# Mutating a minibinder against a cyanobacterial Bro-N protein

The target is a Bro-N domain-containing protein from Cyanophyceae, and the sequence may cover just one domain.

Target sequence: MNIQVTPAIEVLNVDCMELKFQGHSLRYAGTAEDLKLVAEDLCLALRLSKTAWIKVPLEFRDLVRVYVGRHLQGLLIPEEVQTVNQNGIDYLMNNSANKRTALQFMKWFYEEALPSIRKKA

The site is mostly helical. It runs from target Q86, N87, D90 and N94, through nonpolar M93, L103 and M106, to Y110, L114 and P115. Charged K99, K107, E111 and R118 lie along it, and a loop adds A32 and E33.

Starting minibinder, 77 residues: QESEEEEEERARREREMERELEALLRRLDPDVAEDFRRLVRLAREFGGGNFGIVLQTFIFLARVEVEEEEEEEEEEQ

Structure prediction before any mutation:
């Protein structure tokens, strides 16, 4: 018996893409103009506590549902992840004790990350 | 919902931040300062957030660059 399950709802992982900053994986969704970065990924990339995003104002955060390929008995399980928008990214950079990394991130973000996101759109 | 007075005050603060940023950039190596100006233009074009907060970030990091350049000059003297 061949069991193949087609999702009844066409919810795809297409809105959760990946970038790399200094070896750190940064998952994102949206466009260059309306960007959402996974908050925990950004915290690790900036060498902050992975819970540092909790201090980011709520208006700069959004909870995003993703299907990340995790299987429980053959089913994709949606996962809710916190994201930060551009202002949330700025908040974390402004409050980073690791100023050198924050500067390197800012240069990479505007020179490489955002252009790359816009090109793939 | 922001009032007209709050909007005018925000605009005034942003102009003050732009002047502060330019003052910092004039203290940097010209090539580094031009990189910052290009990044500010990119940030404005992408339009992903409150520009006042974006400017605070540029000011913060420009100060880091000024401190780095001044430390290098002291070591070379």
């Amino acid at each position: 018996m061949n069991i193949q399950v087609t999702p009844a709802i066409e919810v795809l992982n297409v809105d959760c893409m990946e970038l790399k900053f200094q070896g750190h994986s940064l998952r994102y969704a949206g466009t260059a103009e309306d960007l959402k970065l996974v908050a925990e990924d950004l915290c690790l990339a900036l060498r902050l506590s992975k819970t540092a995003w909790i201090k980011v104002p709520l208006e700069f955060r959004d909870l995003v549902r993703v299907y990340v390929g995790r299987h429980l008995q053959g089913l994709l399980i949606p996962e809710e992840v916190q994201t930060v928008n551009q202002n949330g990214i700025d908040y974390l950079m402004n409050n980073s004790a690791n100023k050198r990394t924050a500067l390197q991130f800012m240069k990479w973000f505007y020179e490489e990350a955002l252009p790359s996101i816009r090109k793939k759109a | 919902q922001e009032s007209e007075e709050e909007e005018e005050e925000r605009a005034r603060r942003e102009r003050e931040m732009e002047r502060e940023l330019e003052a910092l950039l004039r203290r940097l190596d010209p090539d580094v300062a031009e990189d910052f100006r290009r990044l500010v233009r990119l940030a404005r074009e992408f339009g992903g957030g409150n520009f006042g907060i974006v400017l605070q970030t540029f000011i913060f990091l420009a100060r880091v660059e000024v401190e780095e350049e001044e430390e290098e000059e002291e070591e070379e003297q």

Nothing here is measured in a lab: the structures are predicted, and each effect is judged from the modelled interface. Each round makes two mutations in the best design so far, so neither can be assessed alone. Mutated positions always belong to the binder.

## Round 1: G48→E and F60→A

Loop residue G48 grazes target E33, Q86 and N87, while F60 in helix 3 rests against target N94 and K99. The modelled interface deteriorates. E48 leans on Q86, but A60 has no steady partner, and binder F36 and F58 lose contact with target M106 and Y110, respectively. Alanine may be too short here.

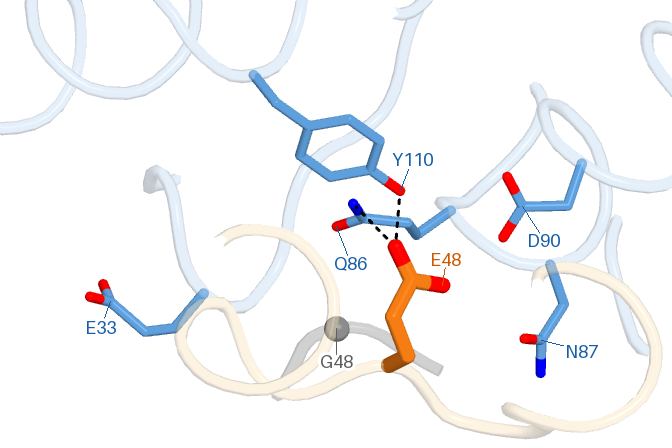
G48→E near target Q86 and N87, with the old side chain gray, the new one orange and target residues blue. Throughout, dashed lines are the polar contacts of just the one model drawn; the discussion ignores those that don't recur across predictions.

## Round 2: F46→L and F58→W

F46 in helix 2 sits among target A32, L114, P115 and R118; F58 in helix 3 meets target M106 and Y110. The pair is expected to reduce affinity. W58 keeps both partners, but L46 no longer reaches A32 or P115, suggesting that leucine covers this patch less fully.

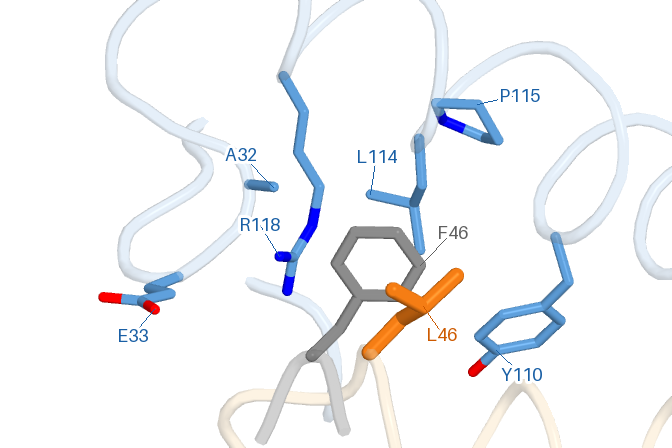
F46→L with target A32, L114, P115 and R118.

## Round 3: R38→E and T57→P

R38 in helix 2 forms a salt bridge with target E111. T57 in helix 3 hydrogen-bonds to target D90 and N94 and touches M93. Predicted affinity falls sharply, and no reliable complex emerges. Glutamate would face a like charge, while proline removes the hydroxyl and probably distorts the helix.

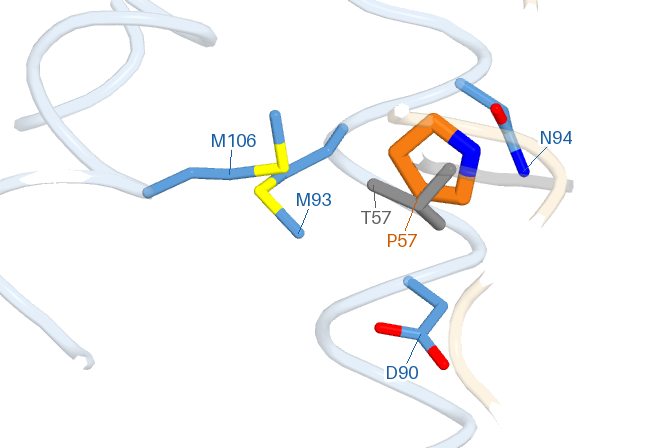
T57→P with target D90, M93, N94 and M106.

## Round 4: L42→V and E65→A

L42 in helix 2 lies against target Y110, and E65 in helix 3 only brushes target L103. The modelled interface deteriorates, leaving the binder's placement uncertain. Valine is shorter and less suited to helices, so it may support the tyrosine poorly.

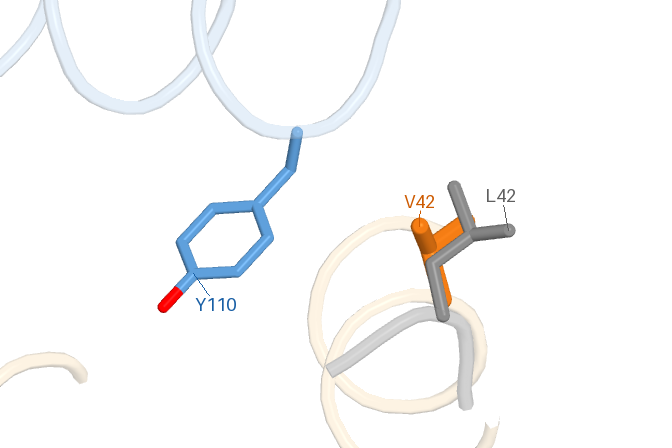
L42→V beside target Y110.

## Round 5: L42→V and F46→Q

L42 borders target Y110, and F46 covers the neighboring patch around L114 and P115. A large loss of affinity is predicted, with no dependable binding geometry. The drop exceeds that of round 4, which shares L42→V, hinting that polar glutamine is a poor substitute for the ring.

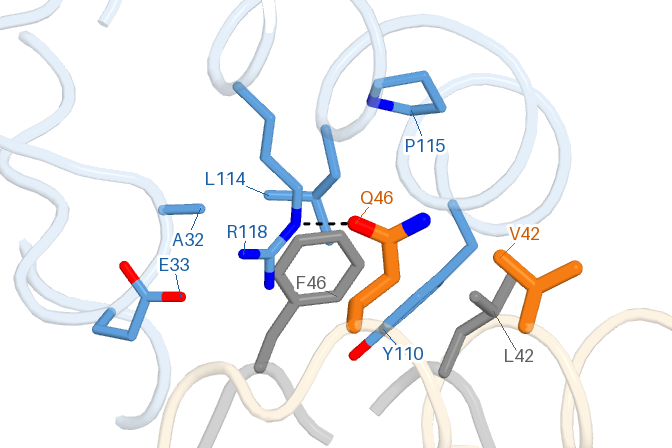
F46→Q and L42→V with target A32, Y110, L114, P115 and R118.

## Round 6: F46→D and L61→H

F46 contacts the target's L114 patch, while L61 in helix 3 nestles against target A102, L103 and M106. The modelled interface deteriorates severely, and the binder has no clear position. Both mutations put polar groups against largely nonpolar surfaces, where shedding water is probably costly.

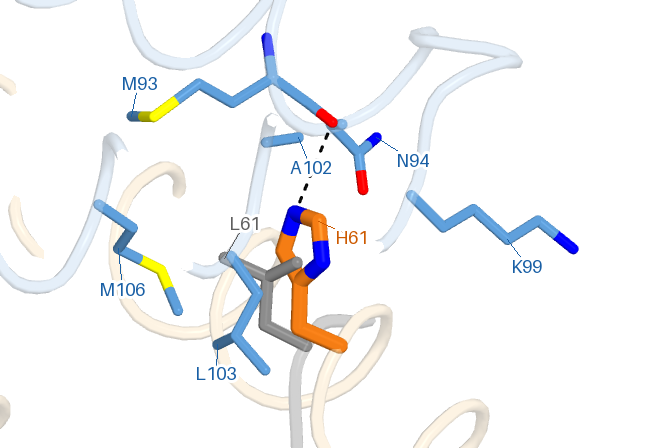
L61→H among target M93, A102, L103 and M106.

## Round 7: G49→T and N50→L

Loop residue G49 lightly touches target Q86 and N87, and N50 in helix 3 makes a backbone hydrogen bond with N87. Affinity is expected to drop, and the docking becomes uncertain. The turn may need glycine's flexibility, or the start of the helix may prefer asparagine.

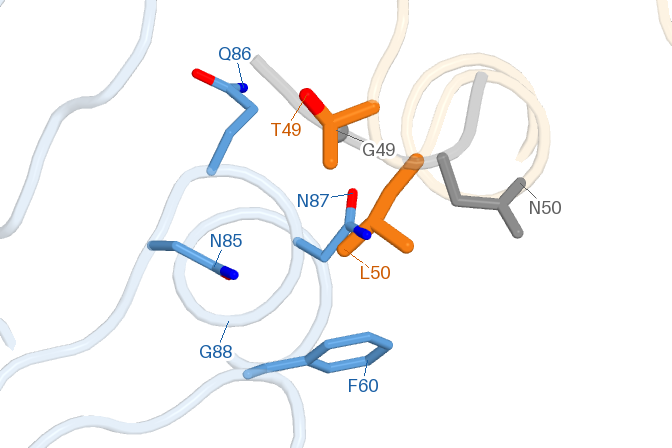
N50→L and G49→T overlaid on the earlier design's pose, near target Q86 and N87.

## Round 8: G47→N and F60→I

G47 in helix 2 has no steady target partner, whereas F60 meets target N94 and K99. The modelled interface improves, and both mutations are carried forward. N47 just reaches target Q86, and I60 retains N94. Binder L61 picks up K99, and binder E45 gains a salt bridge with target R118. The changes at both ends of the site suggest that the helices settle differently.

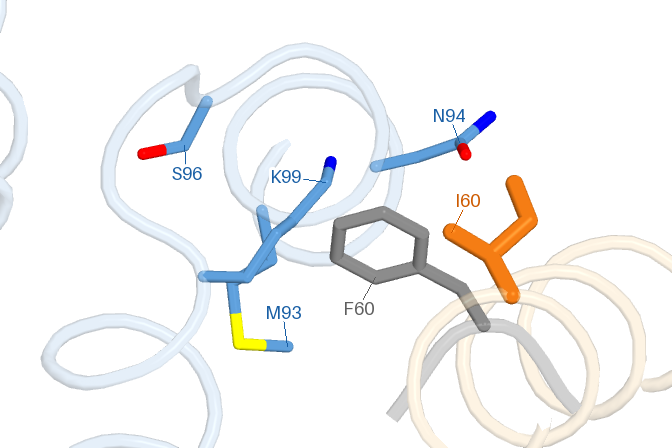
F60→I with target M93, N94, S96 and K99.

## Round 9: I60→L and L61→E

I60 rests on target N94, and L61 contacts target K99, A102, L103 and M106. Compared with the best design so far, predicted affinity is much lower, and the model cannot place the binder reliably. I60→L is chemically conservative, so burying a charge at 61 is the likelier problem.

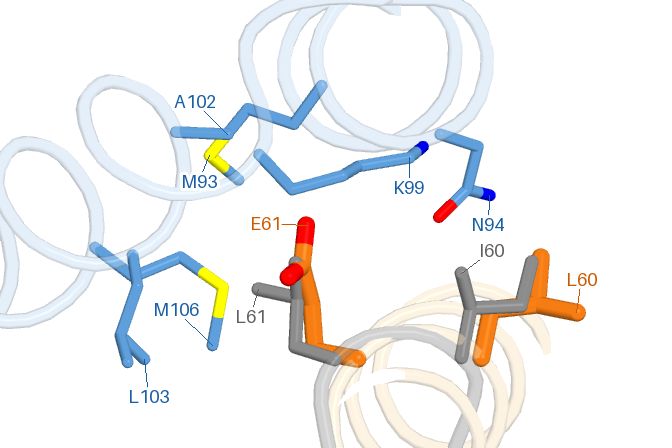
L61→E and I60→L with target N94, K99, A102, L103 and M106.

## Round 10: A43→S and F46→Y

A43 in helix 2 touches target Y110, next to F46 on the L114 patch. These mutations are expected to reduce affinity. S43 keeps Y110, but Y46 loses target P115, and binder F58 parts from Y110. The added hydroxyls may fit poorly on this mostly nonpolar surface.

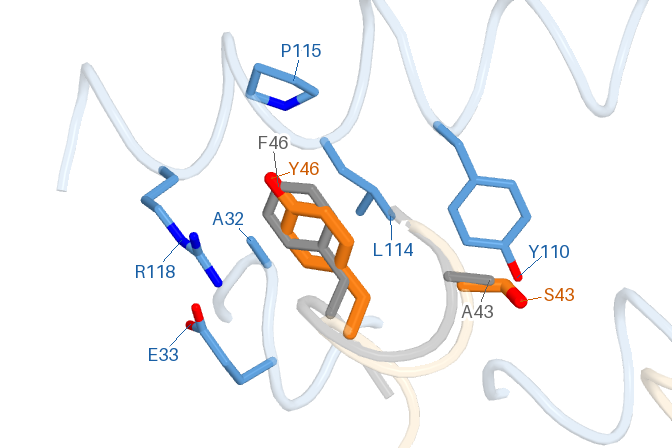
F46→Y and A43→S with target A32, Y110, L114, P115 and R118.

## Round 11: A11→E and I53→S

A11 in helix 1 makes no steady target contact; I53 in helix 3 lies against the target's F60 and N87. The pair is expected to enhance affinity and joins the best design so far. S53 hydrogen-bonds to target D90. Binder F46 and N47 now engage target Y110, N47 through a hydrogen bond, although binder F58 loses it. E11 still has no partner, so a small hydroxyl suiting the aspartate is the more direct, though unproven, explanation.

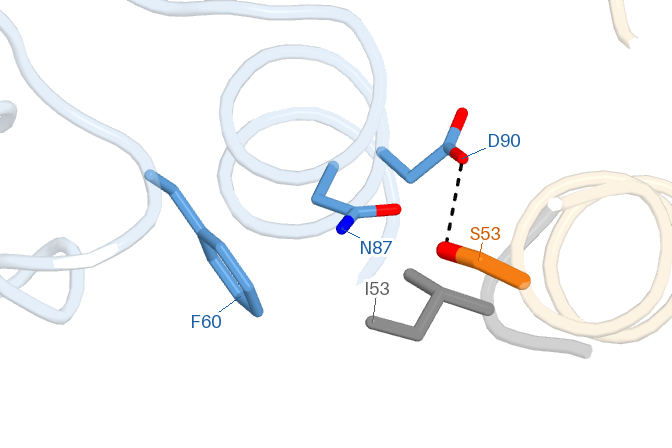
I53→S with target F60, N87 and D90.

## Round 12: F36→L and L39→K

In helix 2, F36 now touches target L103, and L39 lies along target K107 and E111. The modelled interface deteriorates badly, with no trustworthy arrangement of the chains. Lysine might pair with E111 but would also approach K107, and the smaller L36 could loosen the packing.

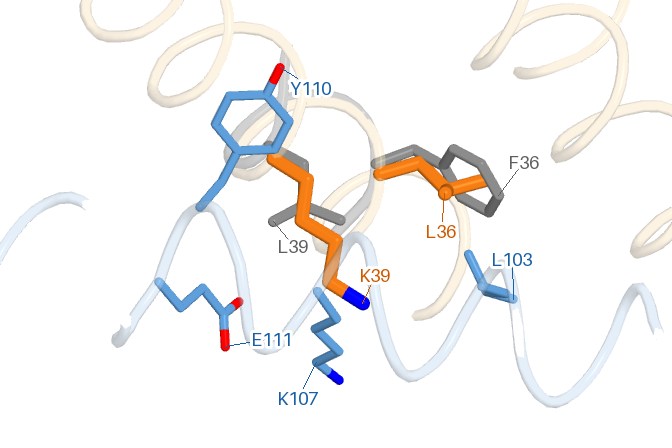
L39→K and F36→L overlaid on the earlier design's pose, near target L103, K107 and E111.

## Round 13: S53→T and L61→I

S53 hydrogen-bonds to target D90, and L61 spans target K99, A102, L103 and M106. Modest as these mutations are, predicted affinity drops steeply. T53 loses the hydrogen bond and I61 loses K99. Binder V54 also gives up its backbone bond to D90 and its contact with target Q86. Both new side chains branch close to the backbone, which may keep helix 3 from seating closely.

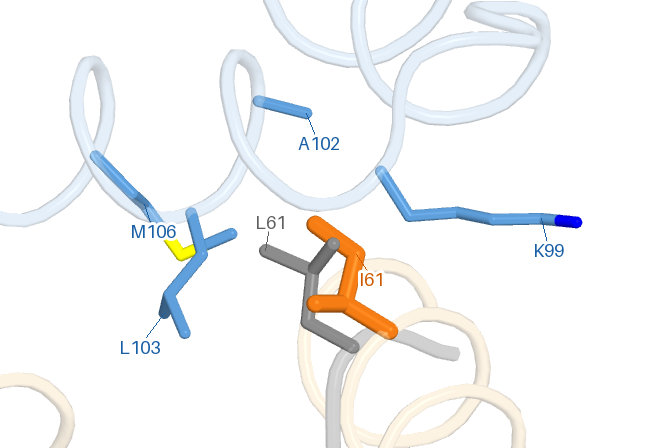
L61→I with target K99, A102, L103 and M106.

## Round 14: F36→I and F58→W

F36 contacts target L103, and F58 contacts target M106. The modelled interface is far poorer, and the binder's location is unresolved. With no reliable contacts to inspect, one guess is that a smaller residue at 36 and a larger one at 58 upset the fit between the helices.

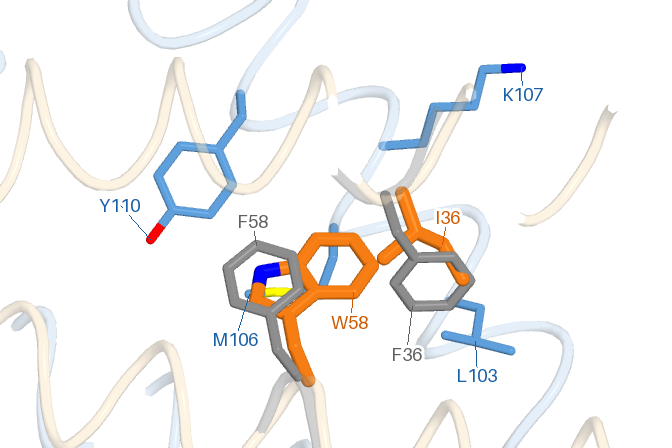
F58→W and F36→I with target L103, M106, K107 and Y110.

## Round 15: L39→D and T57→Y

L39 lies along target K107 and E111; T57 touches target M93 and M106 and hydrogen-bonds to N94. The pair is expected to reduce affinity greatly, and no convincing complex forms. Aspartate brings negative charge near E111, and tyrosine is probably too bulky for threonine's space.

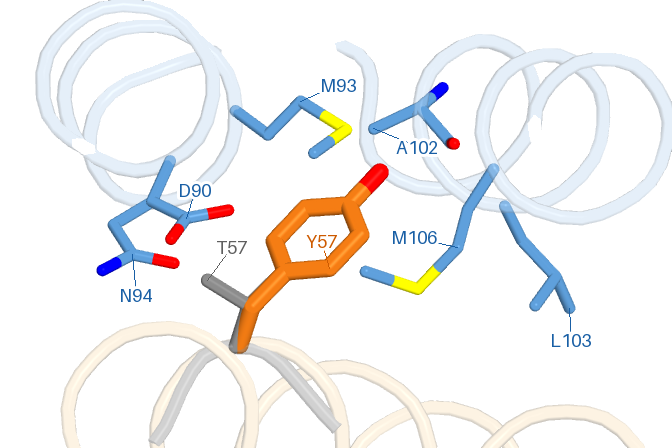
T57→Y overlaid on the earlier design's pose, near target D90, M93, N94 and M106.

## Round 16: L39→F and F46→Y

L39 meets target K107 and E111, while F46 contacts target A32, Y110, L114, P115 and R118. Again the modelled interface deteriorates sharply, without a dependable pose. Both side chains grow and may crowd the site, so being nonpolar may not be enough at 39.

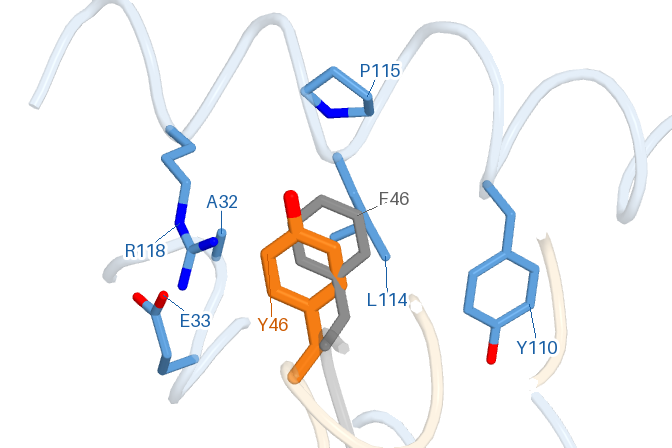
F46→Y with target A32, Y110, L114, P115 and R118.

## Round 17: V54→A and V64→S

In helix 3, V54 touches target Q86 and makes a backbone hydrogen bond with D90, while V64 rests against target K99. The modelled interface improves, and both mutations are kept. A54 retains the D90 bond, and S64 retains K99. Binder L39 shifts from target E111 to M106 and Y110, and binder R38 moves away from the like charge of K107 and packs against E111. Smaller side chains may let the helices settle closer.

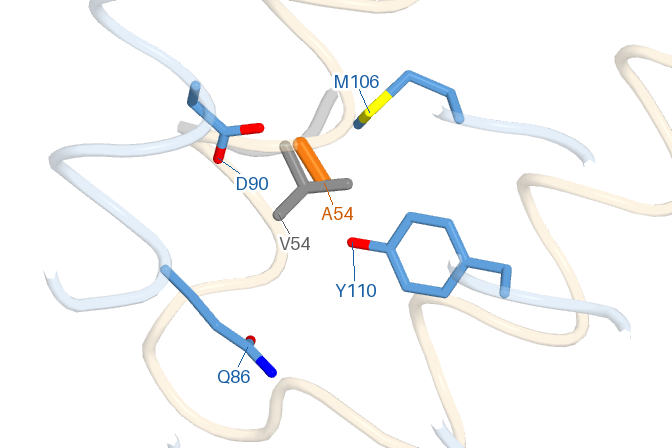
V54→A with target Q86, D90, M106 and Y110.

## The resulting design

The best design overall carries A11→E, G47→N, I53→S, V54→A, F60→I and V64→S. Its interface is predicted with confidence and is far better than the starting model's.

Final sequence: QESEEEEEERERREREMERELEALLRRLDPDVAEDFRRLVRLAREFNGGNFGSALQTFIILARSEVEEEEEEEEEEQ

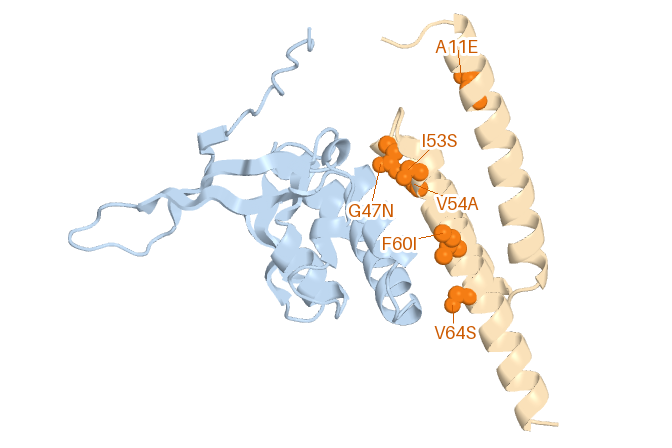
The whole final complex, with the target pale blue, the binder pale orange and side chains that differ from the start as orange spheres.

## What this target wants

The predictions favor a nonpolar center on helices 2 and 3. Binder L39, L42, A43 and F58 gather around target Y110, F46 covers the L114 and P115 patch, and F36 and L61 meet L103. Phenylalanine at 46 and leucine at 39 and 61 look especially worth keeping: every pair of mutations that replaces one of them lowers predicted affinity.

Near target D90 and N94, the models favor small side chains: S53 and T57 with their hydroxyls, and A54 bonding through its backbone. I60 and S64 fit alongside. Binder N47 hydrogen-bonds to target Q86 and Y110, and N50 to N87. Around the edge, binder D35, R38, E45 and E68 form salt bridges with target K107, E111, R118 and R100, respectively.

As far as paired mutations can show, the predictions argue against charged or polar replacements at 39, 46 and 61, proline or a bulky ring at 57, and tryptophan at 58. Even similar-looking swaps at 36, 42, 46 and 61 are disfavored in the pairs tried, so shape appears to matter as well as hydrophobicity.